Researcher: The target is the HTH-type transcriptional regulator gadX from Sphingobacterium spiritivorum.

Target sequence: MEPHWLCSPIFFKKINIREHAVKKEIAQGSEPFTILRDRLICQLHRPWPALEILASEHNMSKTKFVQSFTRIFGKNYSQFYLDARMEKAAKMILEGVSISVTGMEVGYTNLGHFSKIFKRYYGISPRKYAKKKEIILAQTHPTVA

Starting minibinder: PDYDDEELWGEFINQAGDQSASDALYLILGGDLEDALEIVADMDPEDESVRALRAAIAEGDTEAALDRIREYLEEKLQ

Computed backbone of the complex, before any changes:
């Protein structure tokens, strides 16, 4: 775990909690989904936990847990993971982490699969994404006339 | 968004917790059927729903592929 990106939600632009829905869940005695969010974003390299287990931990049926998750996060469990994993991957690539290590750190054992999903998500391959950062950095240096 | 797409993401994939199906769906919705086929290649080849899904993707039939993903996920929820 790298200290500079700590498992903090502030580093994830697409992982948001709807505060109104959270207040309603707390008033009903449910465990805070903020704790769940923090747990999930800190273990993106691991297989996503079974929904039956998460629902049991929150004293809910699987159906009720899924509905609550979507209400609070504004997206379903699969989309939550997709967004979180792709955002972490992008940050790692821009920090110079290899494509191989990046893919594994966001839960892909097949790097070809990682590359396909990343390209669909961002519109360009992970390799081109890293090179785009190099081009942008070059453009921010003054060009000597 | 299409109501069927929301149901696949919200009701079926979400409840089944299946990352391969989620990735395949994501690629199918983006029109990346060849890439989706490679994802499905890692799914259980003995599952009739997986075989039907693979066939639909290979034929380029997006609507059939979405139907086959739904059928696969319905099996996982039983």

Modeller: All structures here are computed, so every binding effect is a prediction rather than a measurement.

Researcher: Does a binder with Trp9Gln and Ile39Lys show enhanced affinity over the starting design?

Modeller: No, predicted affinity is greatly diminished, so the start remains the current lead. Trp9, in binder helix 1, rests against target Asn76, Ser78 and Gln79, while Ile39, in helix 3, meets target His113. The variant cannot be placed reliably. Making both hydrophobic side chains polar may weaken two separate patches.

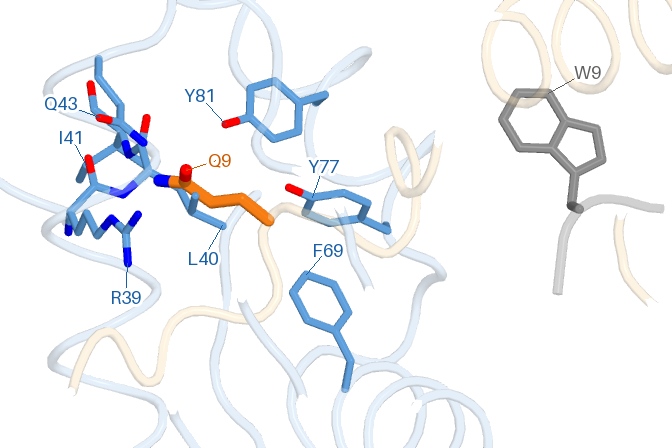
Trp9Gln is overlaid on the earlier pose near target Phe69, Tyr77 and Tyr81, with the old side chain gray, the new one orange and target residues blue. Dashes in these pictures mark polar contacts in a single prediction; the text goes by what most predictions agree on, which may be fewer bonds.

Researcher: How would you characterise the impact of Ile13Gly and Gln19Trp on the bound state?

Modeller: The modelled bound state is stabilised, and this becomes the current lead. In binder helix 2, Gln19 contacts target Trp48 and hydrogen-bonds to Arg85. Trp19 instead lies against target Pro47, Tyr77, Ser78 and Tyr81 and bonds to the Trp48 backbone, so its broad ring may suit this aromatic patch. Position 13, in helix 1, only grazes target Ser78 either way. Binder Ser22 and Tyr26 lose their packing with target Trp48 and Tyr121, respectively. Neither edit can be credited alone.

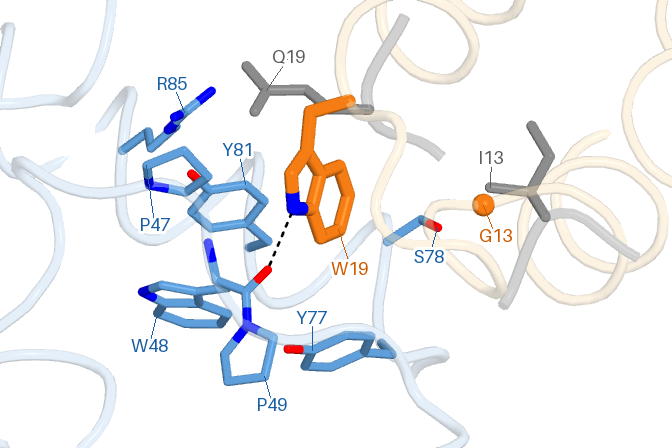
Gln19Trp and Ile13Gly are shown with target Pro47, Trp48, Tyr77, Ser78, Tyr81 and Arg85.

Researcher: Say Glu6Met and Gly30Ala go into the binder. Gain, loss, or no real change in binding?

Modeller: A predicted loss. In helix 1, Glu6 makes a backbone hydrogen bond with target Asn76, whereas Met6 only brushes Asn76 and Ser78. In helix 2, Ala30 makes fuller contact with target Arg120 than glycine does, which may not compensate for the missing bond.

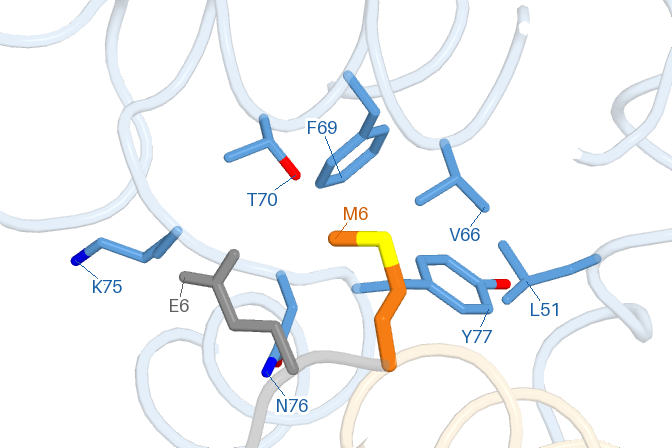
Glu6Met appears near target Lys75, Asn76 and Tyr77, with the old binder overlaid on the new pose.

Researcher: Is the variant with Ser22Gly and Asp23Leu a poorer binder than the current lead?

Modeller: Yes, it is predicted to be far poorer. In the current lead's helix 2, Ser22 skims target Ser78 and Asp23 sits against target Tyr108 and Ile117. No dependable bound arrangement emerges for the variant. Glycine may loosen the helix, and leucine offers no polar partner for the tyrosine hydroxyl.

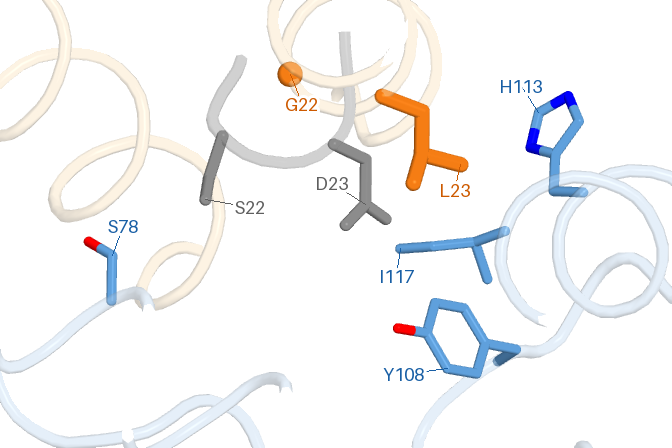
Asp23Leu and Ser22Gly are shown with target Ser78, Tyr108, His113 and Ile117.

Researcher: Do Ala16Ser and Asp23Asn enhance affinity over the current lead?

Modeller: No, computed affinity falls sharply. Ala16, in helix 1, has only a glancing contact with target Ala50. Asparagine keeps roughly the shape of Asp23 beside target Tyr108 and Ile117, hinting that charge matters there. However, the variant's placement is uncertain, and Ala16Ser could contribute.

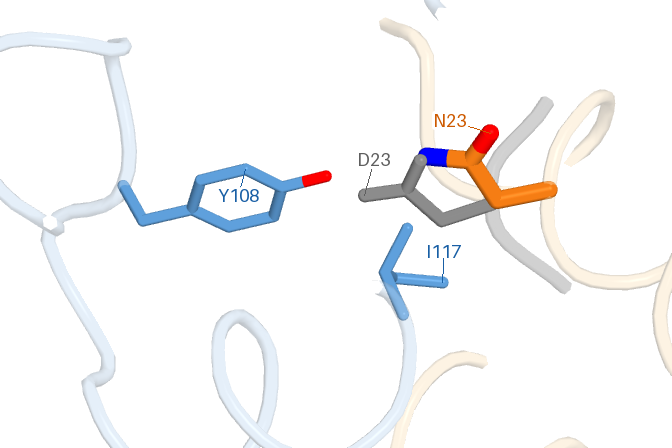
Asp23Asn is overlaid on the earlier pose beside target Tyr108 and Ile117.

Researcher: What do Glu6Leu and Asp23Thr do to the bound state?

Modeller: It is strongly destabilised in the prediction, and the new contacts cannot be assigned. The edits alter binder residues that meet target Asn76 and the Tyr108 and Ile117 patch, respectively. Threonine removes the charge at position 23, and its branching near the backbone may also suit the helix poorly.

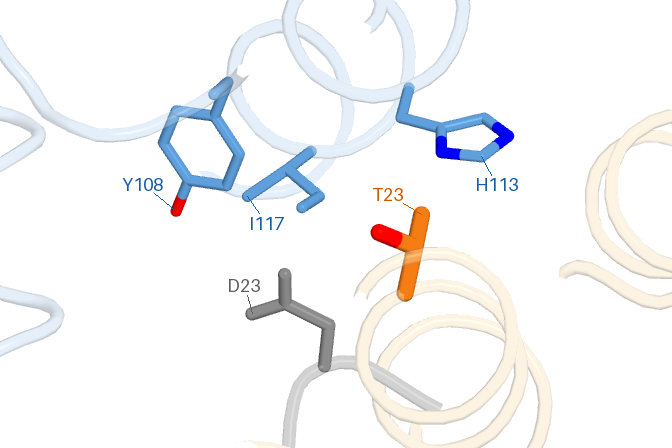
Asp23Thr is shown with target Tyr108, His113 and Ile117.

Researcher: Suppose the binder carries Gln15Tyr and Ile39Asn. Gain, loss, or no real change?

Modeller: A large predicted loss, with no trustworthy docking. Gln15, in helix 1, lightly touches target Leu51, Glu52 and Lys62, where a rigid ring might fit badly. Asn39 would also offer target His113 less nonpolar surface than isoleucine does.

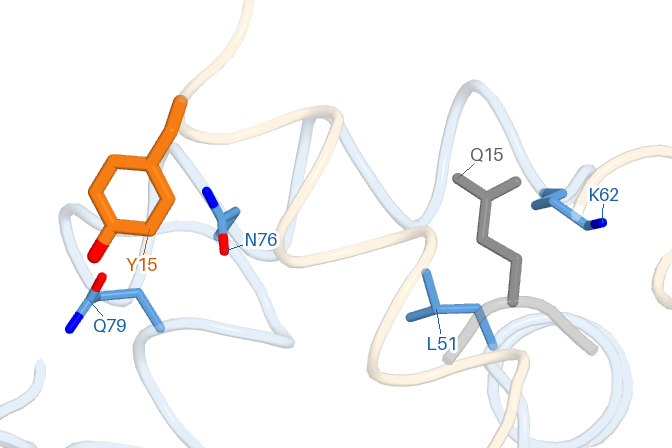
Gln15Tyr is overlaid on the earlier pose near target Leu51, Lys62, Asn76 and Gln79.

Researcher: Do Trp19Val and Glu38His make a poorer binder than the current lead?

Modeller: Yes, a poorer one is predicted. Val19 only grazes target Arg85, giving up tryptophan's aromatic contacts and its bond to the target's Trp48 backbone. In helix 3, His38 still meets target Lys116 but lacks glutamate's salt bridge. Either loss could explain the result.

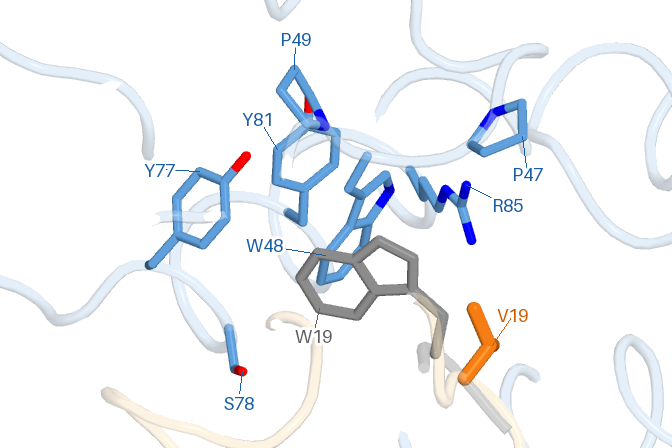
Trp19Val is shown with target Pro47, Trp48, Tyr77, Tyr81 and Arg85.

Researcher: Does the variant with Trp9Tyr and Tyr26Leu show enhanced affinity?

Modeller: No, expected affinity is much diminished. In the current lead, Trp9 covers target Ser78, Gln79 and Leu82, with a backbone hydrogen bond to Ser78. Tyr26, in helix 2, spans target Leu82, Ile117 and Arg120, with a backbone hydrogen bond to Arg120. The variant has no well-defined placement, perhaps because the smaller side chains underfill this surface.

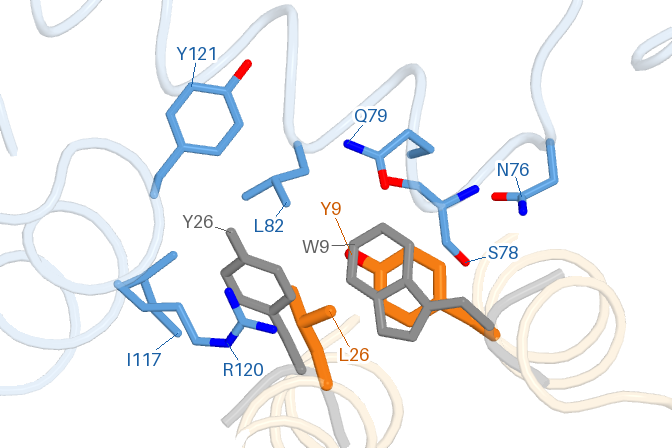
Trp9Tyr and Tyr26Leu are overlaid on the earlier pose near target Ser78, Gln79, Leu82, Ile117 and Arg120.

Researcher: How do Trp19Gln and Tyr72Phe affect the bound state?

Modeller: It is predicted to be stabilised, and this becomes the current lead, retaining Gly13. Gln19 trades tryptophan's contacts for packing against target Trp48 and Arg85 and a hydrogen bond to Arg85. Binder Ser22 gains contact with target Trp48 and a hydrogen bond to Ser78, and binder Asn14 gains a backbone bond with target Lys62. Binder Asp23 loses its packing against target Tyr108.

Position 72, in helix 5, has no persistent target contact before or after, so contacts cannot explain its part. The new polar network may help, but both directions of the glutamine and tryptophan swap accompany gains, each with another edit, so neither residue is shown to be superior.

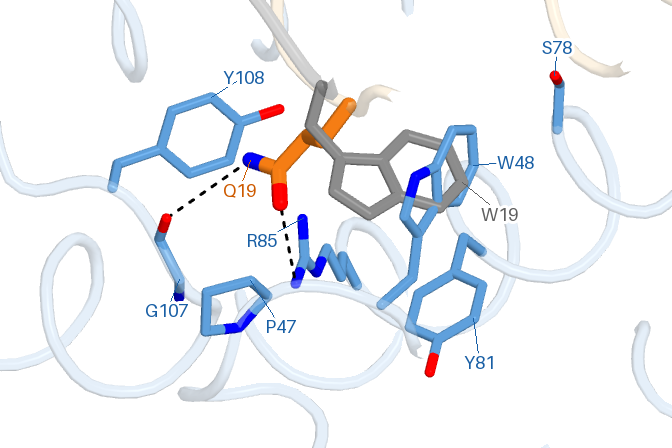
Trp19Gln is shown with target Trp48, Ser78, Tyr81, Arg85 and Tyr108.

Researcher: Say Gly17Ala and Leu29Gln are introduced. Gain, loss, or no real change?

Modeller: A large computed loss. Gly17, in a binder loop, makes a backbone hydrogen bond with target Trp48, and Leu29, in helix 2, brushes target Arg120. Neither replacement keeps a lasting contact. The binder shifts: its Trp9 leaves target Gln79 and Leu82, and its Asn14 leaves target Leu51. Binder Asp23 gains packing with target Tyr108, and binder Asp32 a salt bridge with target Arg120, apparently not enough to compensate. The loop may need glycine's backbone freedom.

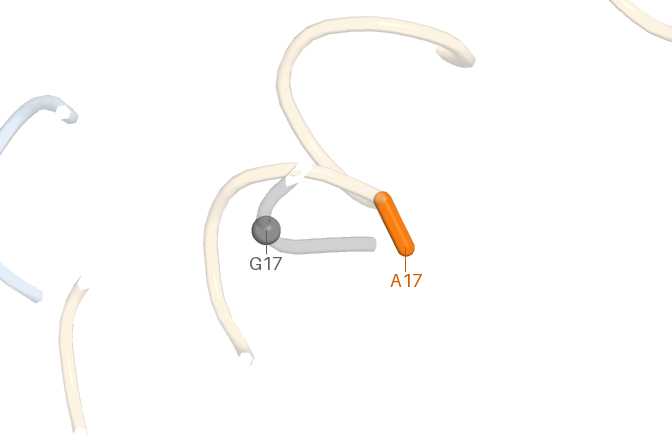
Gly17Ala is shown with the old binder overlaid on the new pose and no target residue near enough to draw.

Researcher: Is the variant with Asp35Glu and Asp42Leu a poorer binder?

Modeller: Yes, it is modelled as poorer. Both edits lie in helix 3. Position 35 stays against target Lys116, but where Asp42 rests on target His113, Leu42 only skims Asn110 and His113. That suggests a polar side chain suits this spot better.

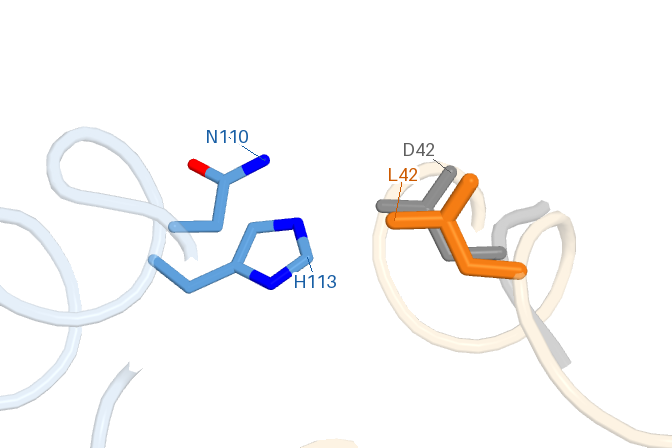
Asp42Leu is shown with target Asn110 and His113.

Researcher: Do Glu38Arg and Ile39Val enhance affinity over the current lead?

Modeller: No, predicted affinity drops steeply. Glu38's salt bridge with target Lys116 gives way to two neighbouring positive charges, a likely penalty despite Arg38's new backbone hydrogen bond with target His113. Val39 keeps isoleucine's contact with that histidine. Elsewhere, binder Leu27 loses contact with target Lys116, while binder Asp23 gains packing with target Tyr108.

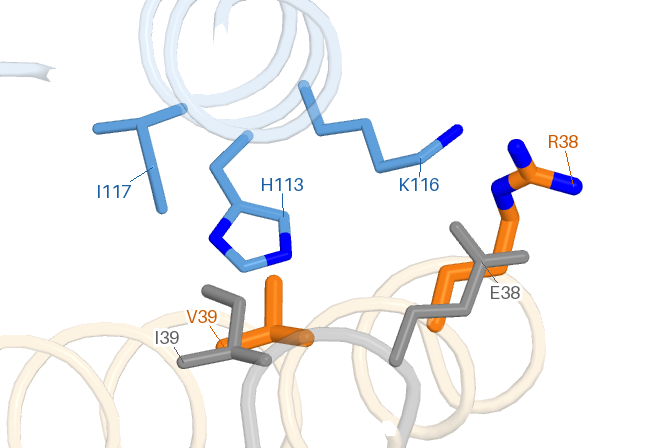
Glu38Arg and Ile39Val are shown with target His113, Lys116 and Ile117.

Researcher: How would you characterise the impact of Gly17Ser and Leu27Val?

Modeller: The computed bound state is greatly destabilised. Ser17 loses the loop's backbone bond with target Trp48, as alanine does. In helix 2, Leu27 reaches target Lys116, Ile117 and Arg120, but the shorter valine hardly reaches even Ile117. Binder Tyr26 also loses a hydrogen bond to target Arg120. Loop shape and lost packing may both contribute.

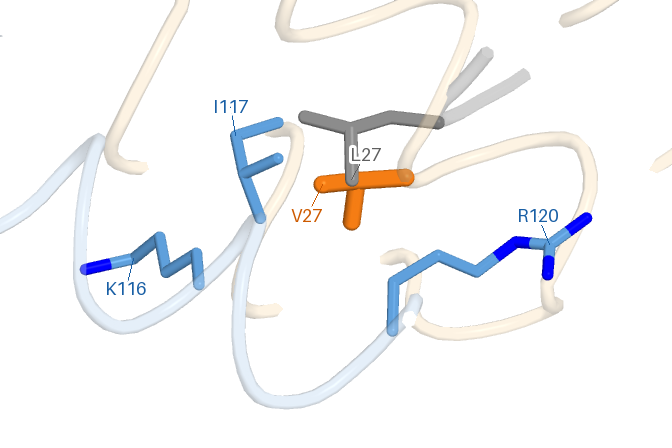
Leu27Val is shown with target Lys116, Ile117 and Arg120.

Researcher: With Asp23Ser and Asp35Glu, is there a gain, a loss, or no real change?

Modeller: A large predicted loss. Ser23 stays against target Ile117 but lacks aspartate's hydrogen bond to Tyr108, while Glu35 still meets target Lys116. The binder moves, parting its Asn14 from target Leu51 and Lys62, and its Ser22 from target Trp48, although its Trp9, Gln19 and Asp32 gain interactions. Asp23Ser is the likelier cause, since every trial that replaces this aspartate fares far worse.

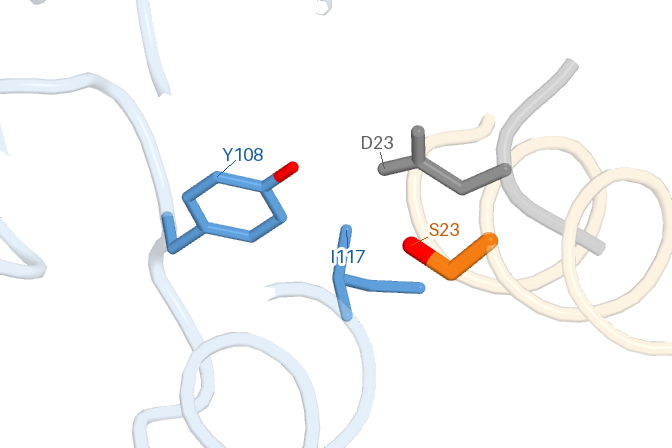
Asp23Ser is shown with target Tyr108 and Ile117.

Researcher: Is the variant with Trp9Phe and Tyr26Met a poorer binder than the current lead?

Modeller: Yes, far poorer by prediction, and its position on the target is unresolved. Phenylalanine offers target Ser78, Gln79 and Leu82 a smaller ring. Methionine lacks the ring and hydroxyl of Tyr26, which lies across target Leu82, Ile117 and Arg120 and hydrogen-bonds to that arginine. Hydrophobic character alone seems insufficient for this pair.

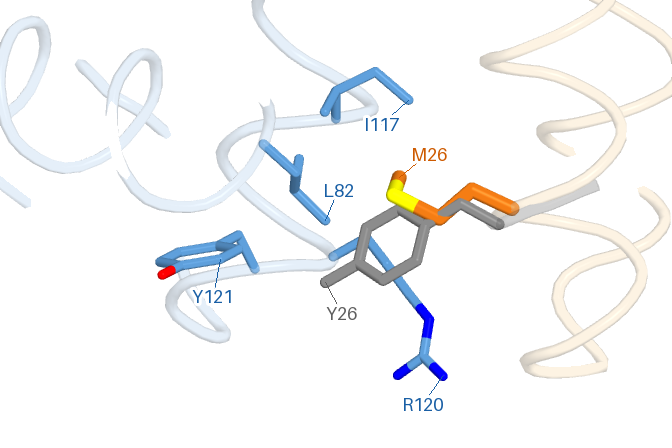
Tyr26Met is shown with target Leu82, Ile117, Arg120 and Tyr121.

Researcher: Does the variant with Glu38Leu and Ile39Arg show enhanced affinity?

Modeller: No, modelled affinity is greatly diminished, with no reliable bound geometry. Leucine cannot form Glu38's salt bridge with target Lys116. Arginine replaces Ile39, the nonpolar partner of target His113, and may bring unwelcome positive charge near that lysine.

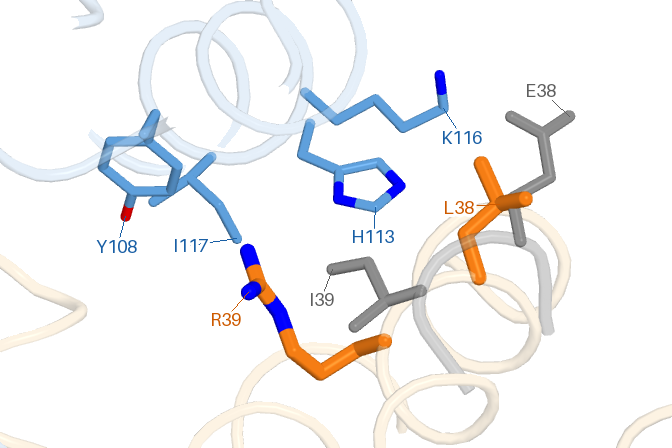
Ile39Arg and Glu38Leu are overlaid on the earlier pose near target Tyr108, His113, Lys116 and Ile117.

Researcher: Which design is best overall?

Modeller: The current lead, which is predicted to bind far better than the start. It carries Ile13Gly and Tyr72Phe, with position 19 back at glutamine. Neither changed residue makes a substantial target contact, so the benefit may be indirect, and their shares are unknown.

Final sequence: PDYDDEELWGEFGNQAGDQSASDALYLILGGDLEDALEIVADMDPEDESVRALRAAIAEGDTEAALDRIREFLEEKLQ

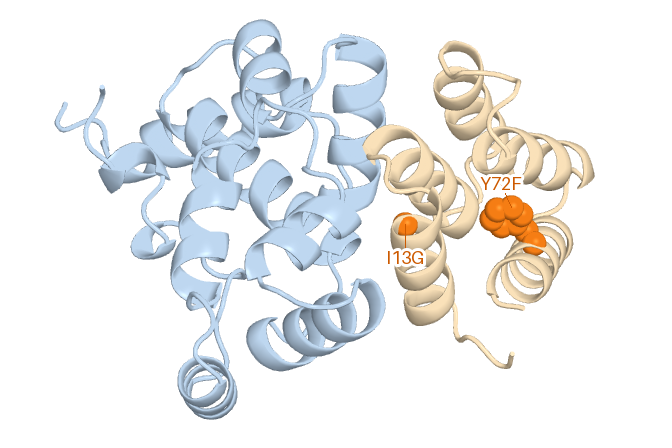
The final complex shows the target in pale blue and the binder in pale orange, with Ile13Gly and Tyr72Phe marked as orange spheres.

Researcher: What does this target want from a binder?

Modeller: Because the edits come in pairs, preferences at single positions are inferences. The predictions favour large aromatics, binder Trp9 and Tyr26, around target Leu82, and binder Leu27 reaching target Lys116, Ile117 and Arg120. They favour acidic binder residues at Asp23, bonded to target Tyr108, and Glu38, paired with target Lys116. Binder Ile39 and Asp42 supply nonpolar and polar partners for target His113. Near target Trp48, they favour binder Gly17 in the loop, a small polar Ser22, and a side chain at position 19 that both packs and hydrogen-bonds, as glutamine and tryptophan do.

They disfavour shrinking the binder's aromatic pair or Leu27, replacing its Gly17 or Asp23, and putting positive charge opposite target His113 and Lys116.